# Reshaping a minibinder against DinB

The target is the damage-inducible protein DinB from Cytophagales.

Target sequence: MSETLPQPTIQAAYAQELKHELQLTRRLLERVPTDRFDWAPHPKSMPIGKLATHMANLLTFVERSLQGPETDMLTVAPPPALSSTDDLLSRFDVNAASIQQAVVQAADEAWQQPWVMRRGEQVIFNMPRRAVARVLVLNHLIHHRGQLSVYLRLLDIPVPSIYGPSADER

Starting binder: GVEELIEYLLDIFGGLFPEMALALLELAAENGVEDKVEELYEMLQQSDDADARARAAEIYEEYRAQ

The predicted pose of the binder on its target:
Amino acid sequence: MSETLPQPTIQAAYAQELKHELQLTRRLLERVPTDRFDWAPHPKSMPIGKLATHMANLLTFVERSLQGPETDMLTVAPPPALSSTDDLLSRFDVNAASIQQAVVQAADEAWQQPWVMRRGEQVIFNMPRRAVARVLVLNHLIHHRGQLSVYLRLLDIPVPSIYGPSADER
Amino acid sequence: GVEELIEYLLDIFGGLFPEMALALLELAAENGVEDKVEELYEMLQQSDDADARARAAEIYEEYRAQ
């Protein structure tokens, strides 16, 4: 009897993709210049420090959605703003470790279940946990990473290779 | 507080999910956070989701009637 390789579960496929994307994202985050945290390319655009902080904070929503059926936002303090790249990387690394652990530990059945974000009795948001992980967090992170690469270019900071070479890195 | 929660969720999600923006609009209206009511209403009126636009207008009209 020949043994076939198991098909990757939703959890296993996401975990592998997430690990890769977090490593790529960190390469851009570490290039954010502390002395330019308040710089923005336009008055209507996020400053680079806020954009990078937002990218790190996104990760917590996958973990919340996989830990239970709901989160009451009355119990959640917004994380403080950051003012240095070292603090940014520390927050990103903590959040990246937590999300990867949560993803590995979640059963496949949990991914199909809804997650409800609420404030007291009011529902703010209701979405399947797999959609939280995909749309709200991973797609969103990759979108902002594209924005960040342009910010780095505008500041004359070398852009790392992501999915292929850049002008600065093969 | 309520204003800080609304800011936090808007910073993360913006108008990505009209259903969330509507819930935040209701929350702002219920708590009298006028700047957020105006911001969320204008955001929702730019949505491609016609039901979201109509529901936002309903919430806004109720708020202004108070």
């Amino acid at each position: 009897m020949s043994e076939t390789l198991p098909q990757p579960t939703i959890q296993a496929a996401y975990a592998q993709e997430l690990k890769h994307e977090l490593q790529l994202t960190r390469r851009l985050l570490e290039r954010v210049p502390t002395d330019r945290f308040d710089w923005a390319p336009h008055p209507k655009s996020m400053p680079i420090g806020k954009l990078a902080t937002h990218m790190a904070n996104l990760l917590t929503f996958v973990e919340r959605s996989l830990q239970g059926p709901e989160t009451d936002m009355l119990t959640v303090a917004p994380p403080p703003a950051l003012s240095s790249t070292d603090d940014l990387l520390s927050r990103f690394d903590v959040n990246a470790a937590s999300i990867q652990q949560a993803v590995v530990q979640a059963a496949d059945e949990a991914w199909q279940q809804p997650w409800v974000m609420r404030r007291g009795e009011q529902v703010i948001f209701n979405m399947p946990r797999r959609a939280v992980a995909r749309v709200l967090v991973l797609n969103h992170l990759i979108h902002h990473r594209g924005q960040l690469s342009v910010y780095l270019r505008l500041l004359d900071i070398p852009v790392p290779s992501i999915y292929g070479p850049s002008a600065d890195e093969r | 507080g309520v204003e800080e929660l609304i800011e936090y969720l808007l910073d993360i999600f913006g108008g990505l999910f009209p259903e969330m923006a509507l819930a935040l609009l209701e929350l702002a209206a219920e708590n009298g956070v006028e700047d957020k009511v105006e911001e969320l209403y204008e955001m929702l009126q730019q949505s491609d989701d016609a039901d979201a636009r109509a529901r936002a207008a309903e919430i806004y009209e109720e708020y202004r009637a108070q």

Every structure and outcome here is a computed prediction, and none has been measured.

## The loop and the first helix

Step 1. Do Phe17 to Tyr, Met20 to Gln and Leu27 to Ile make the binder hold DinB better? In the starting design, our first parent, Phe17 rests on target Phe125, Met127, Val135 and Leu136. Met20 meets target Met117 and Phe125, and Leu27 lies against target Arg119 and Gln122.

Prediction: No, it binds worse, and no reliable pose emerges. Adding a hydroxyl and an amide against a greasy surface may be the cost.

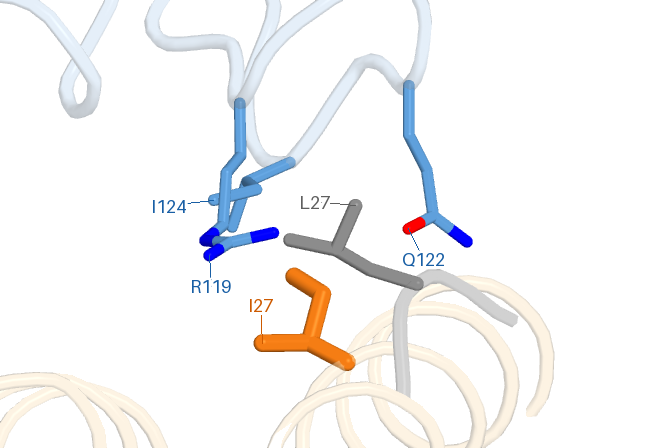
Leu27 to Ile near target Arg119, Gln122 and Ile124, with the old side chain gray, the new one orange and target residues blue. Each close-up shows one of several predicted models, with close polar atoms joined by dashes; the discussion ignores those that don't recur across predictions.

Step 2. Would ordering Ile12 to Leu with Phe13 to Leu give a better binder? Ile12 touches target His54, Leu58 and Phe61, and its backbone hydrogen-bonds to target His140. Phe13 contacts target Phe61, Met117 and Leu136.

Prediction: Yes, a better binder, which becomes the parent. Leu12 keeps the packing without the hydrogen bond, and Leu13 trades target Met117 for Phe125. The binder shifts, pairing its Glu7 with target Lys50 and moving its Leu5 from target Met73 and Arg119 toward Val76. The gain may come from this reseating.

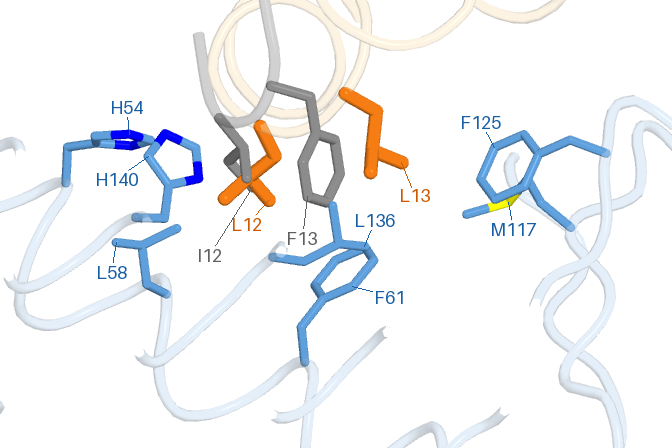
Ile12 to Leu and Phe13 to Leu among target His54, Leu58, Phe61, Phe125 and Leu136.

Step 3. Does Leu5 to Gln with Phe17 to Met gain or lose affinity? Leu5 sits on target Val76 and Pro78, and Phe17 on target Phe125, Met127 and Leu136.

Prediction: It loses a great deal, and its placement is uncertain. A polar amide and a flexible chain probably replace these nonpolar anchors poorly.

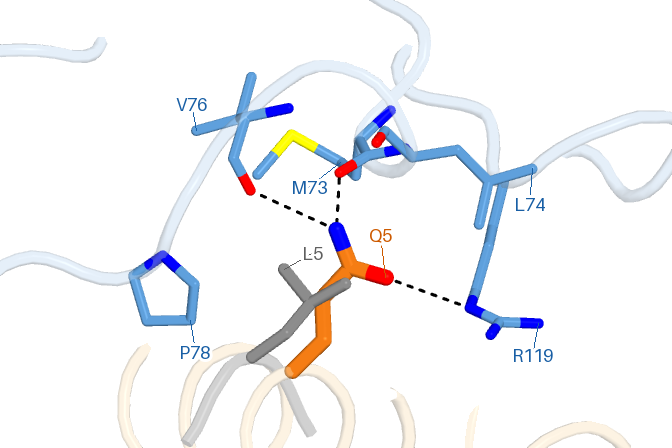
Leu5 to Gln near target Val76 and Pro78.

Step 4. What happens to binding with Glu7 to Arg, Met20 to Leu and Glu26 to Ile? Glu7 forms a salt bridge with target Lys50. Met20 contacts target Met73, Ile124 and Phe125, while Glu26 grazes target Arg119 and Gln122.

Prediction: Binding falls sharply, with no dependable pose. Arg7 would put a positive charge beside the target's lysine, one plausible cause.

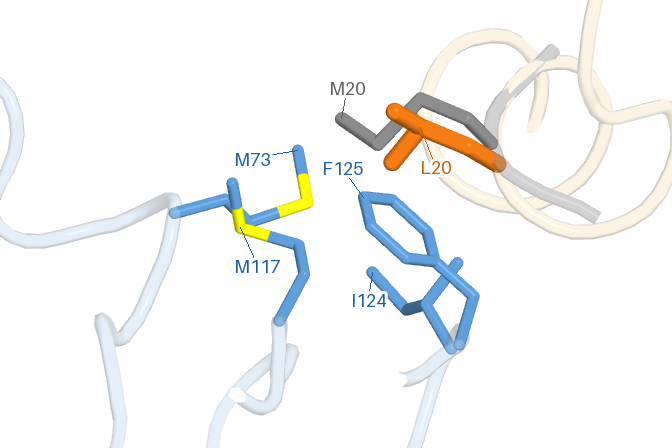
Met20 to Leu, overlaid on the parent's pose, near target Met73, Ile124 and Phe125.

## The hydrophobic center

Step 5. Do Leu13 to Phe, Leu16 to Met and Ala23 to Val improve binding? Leu13 touches target Phe61, Phe125 and Leu136. Leu16 only brushes target Leu136, and Ala23 meets target Ile124.

Prediction: Yes, binding goes up, and all three mutations carry forward. Phe13 adds target Trp115 and Met117, Met16 settles on target Val135 and Leu136, and Val23 extends to target Met73 and Arg119. Binder Asp11 also picks up target Met46. Larger nonpolar side chains appear to fill the interface better, though their separate shares are unknown.

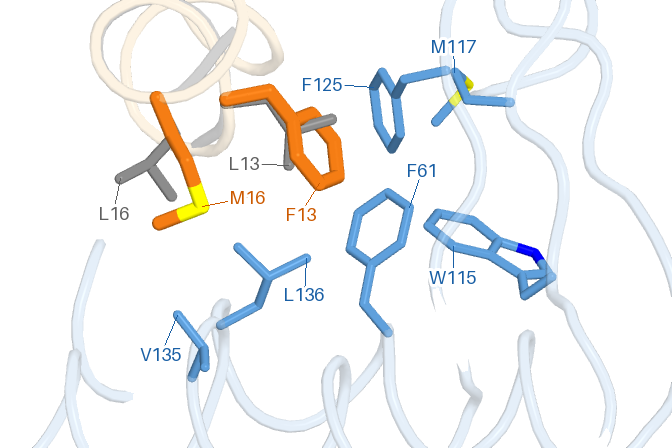
Leu13 to Phe and Leu16 to Met against target Phe61, Trp115, Met117, Val135 and Leu136.

Step 6. Would Tyr8 to Gln, Leu9 to Pro and Phe13 to Leu make a better binder? Tyr8 spans target Asn57, Phe61, Val76, Pro78 and Pro79. Leu9 touches target Met73, and Phe13 fills the patch around target Trp115.

Prediction: No, a much worse one, with no trustworthy pose. Two aromatic rings disappear, and proline lacks the backbone NH that would sustain the helix.

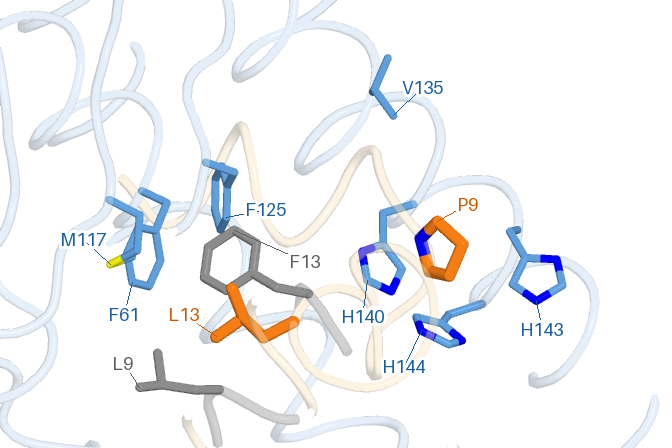
Phe13 to Leu and Leu9 to Pro, overlaid on the parent's pose, near target Phe61, Met117 and Phe125.

## The charged rim and the second helix

Step 7. Is affinity gained or lost with Glu7 to Thr and Phe17 to Gln? Glu7 pairs with target Lys50, and Phe17 covers target Phe125 and Met127.

Prediction: Much is lost, and the binder finds no clear position. Threonine cannot form the salt bridge, and glutamine likely suits the oily patch poorly.

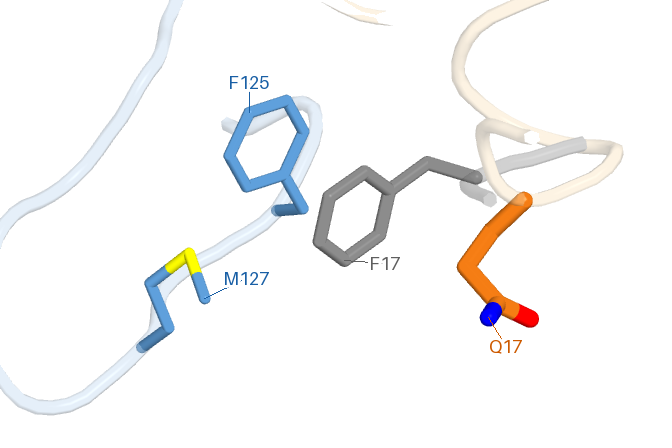
Phe17 to Gln, overlaid on the parent's pose, beside target Phe125 and Met127.

Step 8. How does binding respond to Glu7 to Leu and Glu30 to Tyr? These glutamates form salt bridges with target Lys50 and Arg119, respectively.

Prediction: Binding drops steeply, leaving the pose unresolved. Both replacements are uncharged, so lost electrostatic attraction is a likely explanation.

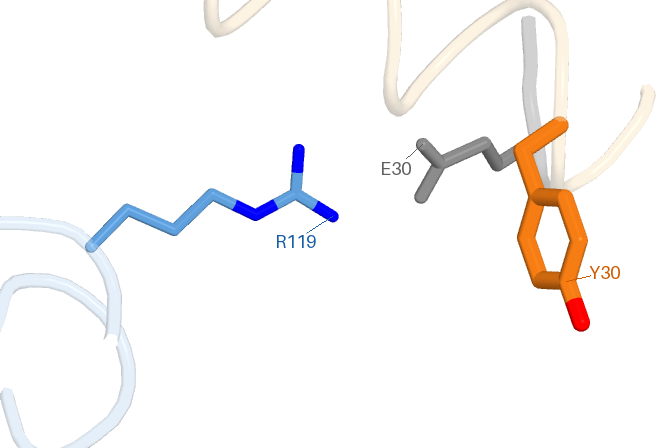
Glu30 to Tyr, overlaid on the parent's pose, beside target Arg119.

Step 9. Do Glu19 to Tyr, Glu26 to Arg and Glu30 to His strengthen binding? Glu19 leans on target Ile124, while Glu26 and Glu30 both pair with target Arg119.

Prediction: No, it binds far worse, without a convincing pose. The target's arginine would lose its acidic partners and face a like charge, which probably hurts.

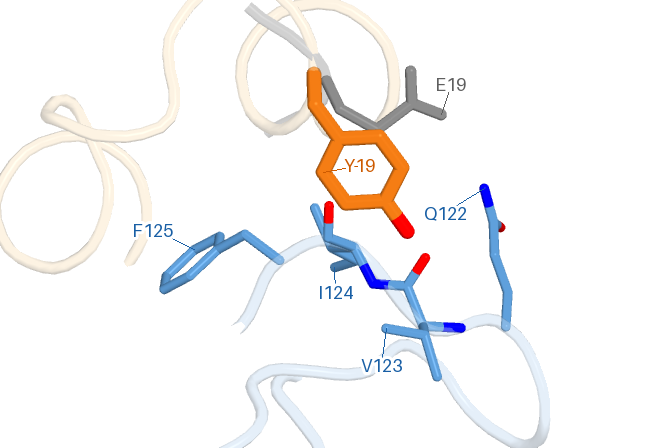
Glu19 to Tyr, overlaid on the parent's pose, near target Gln122, Ile124 and Phe125.

Step 10. Would ordering Phe17 to Leu, Glu19 to Pro and Glu30 to Asp improve on the parent? Phe17 contacts target Phe125 and Met127, Glu19 target Ile124, and Glu30 target Arg119.

Prediction: No, a worse binder. All three replacements keep those partners, salt bridge included. Target His54 loses binder Leu12 but gains a backbone hydrogen bond from binder Asp11. These contacts do not explain the decline.

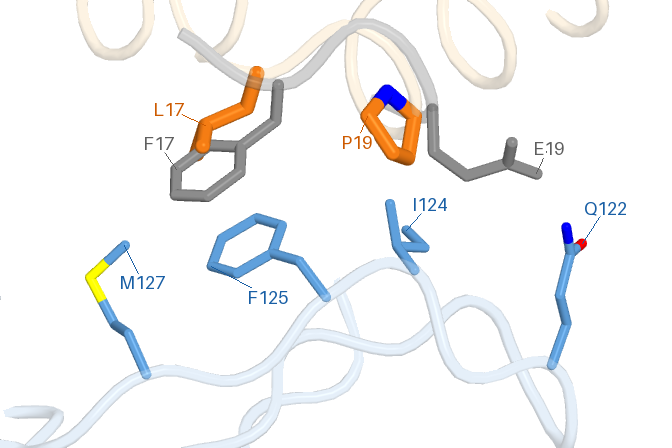
Phe17 to Leu and Glu19 to Pro near target Ile124, Phe125 and Met127.

## Along the first helix

Step 11. Do Tyr8 to Trp, Asp11 to Gly and Val23 to Ala raise or lower affinity? Tyr8 stretches from target Asn57 and Phe61 to the Val76–Pro79 loop. Asp11 touches target Met46, and Val23 target Met73, Arg119 and Ile124.

Prediction: They lower it. Trp8 gains target His54 but loses Phe61 and Val76, and Ala23 hardly reaches its neighbors. Gly11 makes a backbone hydrogen bond to target His140, apparently too little to offset the thinner packing.

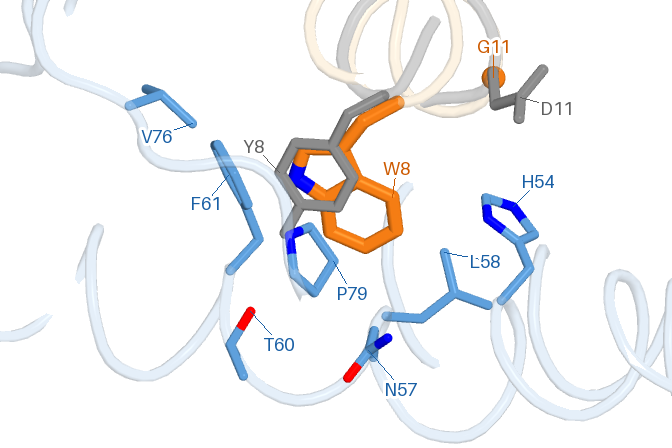
Tyr8 to Trp and Asp11 to Gly near target His54, Asn57, Phe61 and Pro79.

Step 12. What follows from Leu5 to Asp, Tyr8 to Gln and Glu19 to Gln? Leu5 and Tyr8 share target Val76 and Pro78, and Glu19 rests on target Ile124.

Prediction: Binding decreases greatly. The binder shifts, Asp5 forms a salt bridge with target Arg119, and both glutamines only skim the surface. Binder Phe13 loses target Met117, and Met16 loses target Leu136. A new charge pair seems a poor exchange for that nonpolar contact.

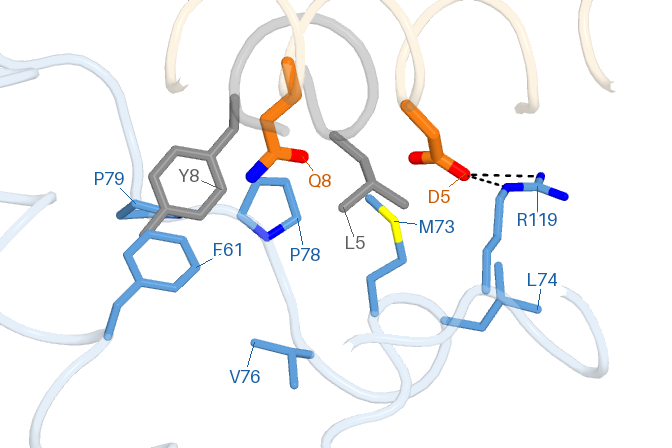
Tyr8 to Gln and Leu5 to Asp near target Met73, Val76, Pro78 and Arg119.

Step 13. Do Glu7 to Tyr, Leu9 to Trp and Glu19 to Ile tighten binding? The original residues meet target Lys50, Met73 and Ile124, respectively.

Prediction: No, it binds far worse. Trp9 reaches target Phe61, Met73, Val76 and Met117 and hydrogen-bonds to the Met73 backbone, while Ile19 stays on target Ile124. But Tyr7 has no stable partner, and binder Leu5 and Tyr8 both lose target Val76. The bulky ring may displace useful neighbors, compounding the lost salt bridge.

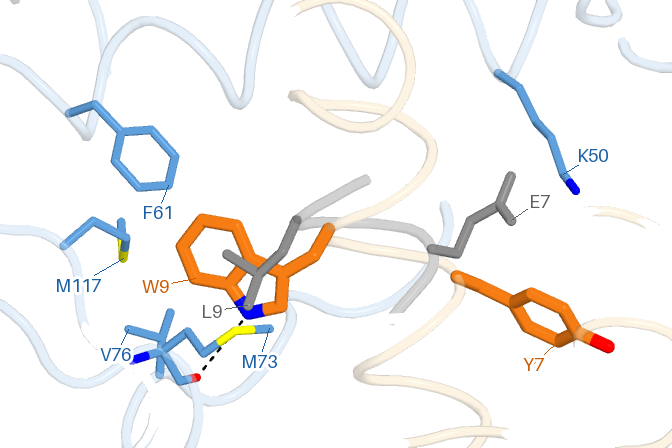
Leu9 to Trp and Glu7 to Tyr near target Lys50, Phe61, Met73 and Val76.

Step 14. Would Glu7 to Asp, Asp11 to Ser and Phe17 to Leu yield a better binder? Glu7 pairs with target Lys50, Asp11 touches target Met46, and Phe17 lies on target Phe125 and Met127.

Prediction: No, a far worse binder, with an uncertain pose. Leu17 kept its contacts in step 10, so suspicion also falls on the shorter reach of Asp7 and the charge removed at position 11.

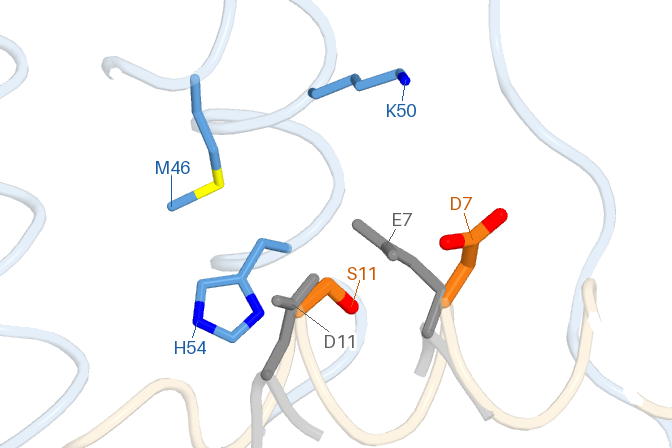
Asp11 to Ser and Glu7 to Asp near target Met46, Lys50 and His54.

## Across the binding face

Step 15. Does the variant with Leu5 to Gln, Met16 to Val and Glu30 to Asp gain or lose affinity? Leu5 contacts target Val76 and Pro78, Met16 target Val135 and Leu136, and Glu30 target Arg119.

Prediction: It loses heavily and has no settled pose. Asp30 held its salt bridge in step 10, making polar Gln5 and short, branched Val16 the likelier causes.

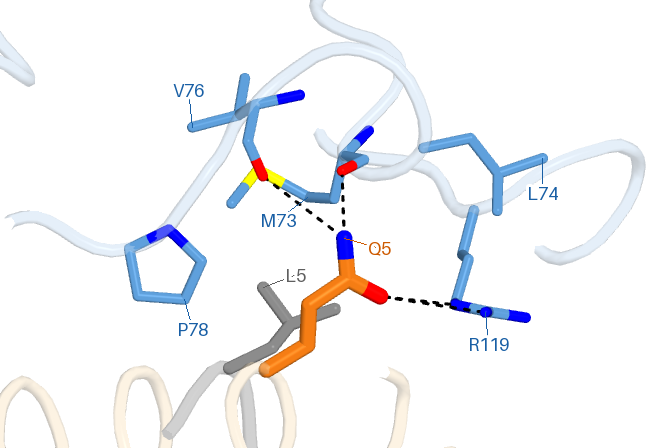
Leu5 to Gln beside target Met73, Val76 and Pro78.

Step 16. What do Tyr8 to Phe, Glu19 to Ala and Met20 to Arg do to binding? Tyr8 lies between target Asn57, Phe61 and the Val76–Pro79 loop. Glu19 touches target Ile124, and Met20 target Met117, Ile124 and Phe125.

Prediction: Binding plunges, and no pose is dependable. Arginine in a hydrophobic patch is a natural suspect, though the missing tyrosine hydroxyl could matter too.

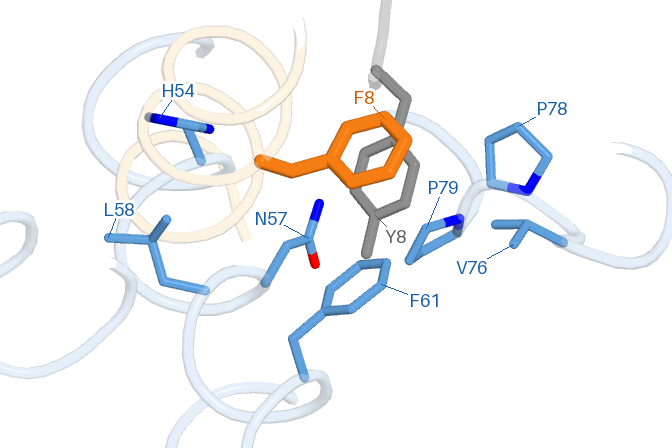
Tyr8 to Phe, overlaid on the parent's pose, near target Asn57, Phe61 and Pro78.

Step 17. Do Leu12 to Ile, Asn31 to His and Leu40 to Ile help the binder? Leu12 touches target His54, Leu58 and Phe61. Asn31 and Leu40 make no lasting contact with DinB.

Prediction: Yes, binding goes up, and this variant becomes the parent. Ile12 exchanges target His54 for Leu136, while His31 and Ile40 stay off the interface. Isoleucine may fit this nonpolar pocket better in the present pose, but the other mutations could help indirectly.

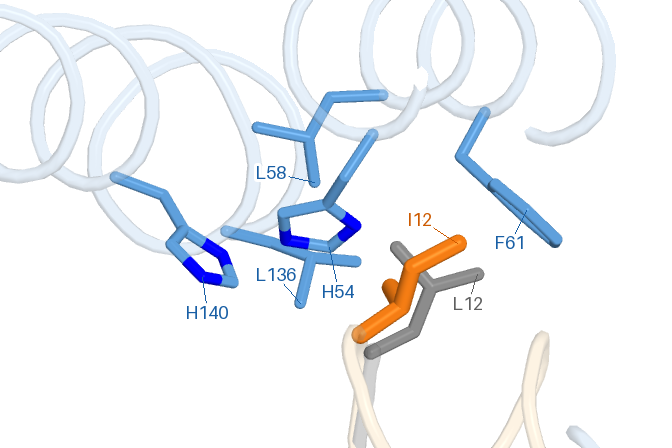
Leu12 to Ile among target His54, Leu58, Phe61 and Leu136.

Step 18. Would ordering Tyr8 to Leu, Phe13 to Trp and Glu19 to Val give a better binder? Tyr8 keeps its broad footprint and now hydrogen-bonds to target Thr60. Phe13 nestles among target Phe61, Trp115, Met117, Phe125 and Leu136, and Glu19 touches target Ile124.

Prediction: No, a much worse binder, with no credible pose. Leucine cannot supply that hydrogen bond, and tryptophan may overfill the central pocket.

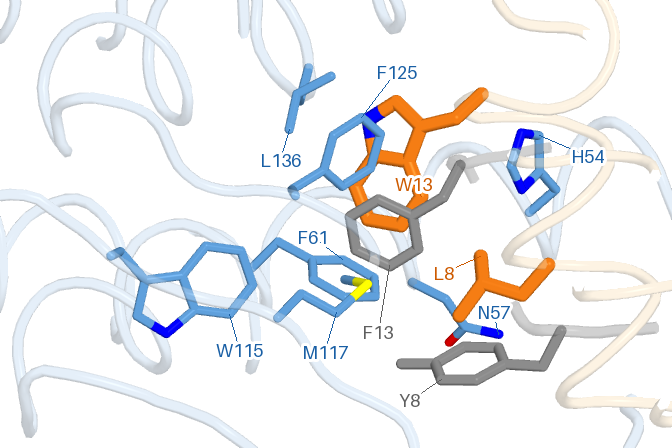
Phe13 to Trp and Tyr8 to Leu near target Asn57, Phe61, Trp115 and Phe125.

## What DinB wants from a binder

The best design comes from step 17 and is predicted to bind far better than the start, with a confidently modelled interface. Positions 12 and 13 have returned to their original residues, leaving Met16, Val23, His31 and Ile40 as the net changes.

Best design: GVEELIEYLLDIFGGMFPEMALVLLELAAEHGVEDKVEEIYEMLQQSDDADARARAAEIYEEYRAQ

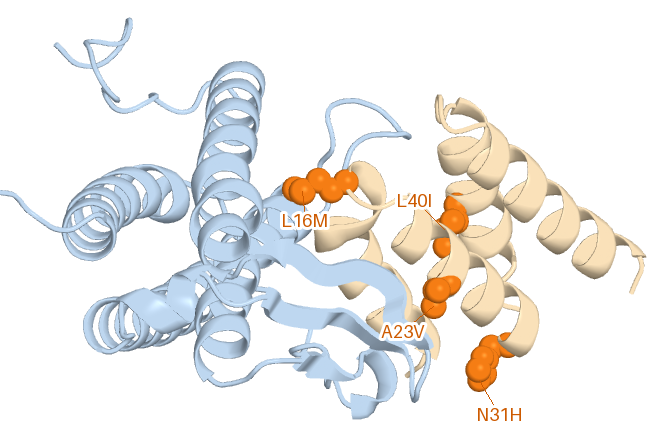
The whole complex, with the target pale blue, the binder pale orange and side chains that differ from the start as orange spheres.

Mutations always came in groups, so each preference is an inference. The predictions favor a snug hydrophobic center: binder Ile12 and Phe13 around target Phe61 and Leu136, with Met16 alongside, although leucine at 12 and 13 also appeared in an improved design. They favor binder Phe17 on target Phe125 and Met127, and Met20 and Val23 near target Met73 and Ile124. Binder Leu5 and Tyr8 suit the target's Val76–Pro79 loop, with Leu9 beside them on target Met73.

At the rim, the predictions favor glutamates: binder Glu7 for target Lys50, and Glu26 and Glu30 for target Arg119. Every variant replacing Glu7 is predicted to bind far worse, even with aspartate. The changes to avoid, on this evidence, are removing or reversing those charges, putting polar groups on the nonpolar patches, placing proline in the contact helices, and enlarging position 8, 9 or 13 to tryptophan.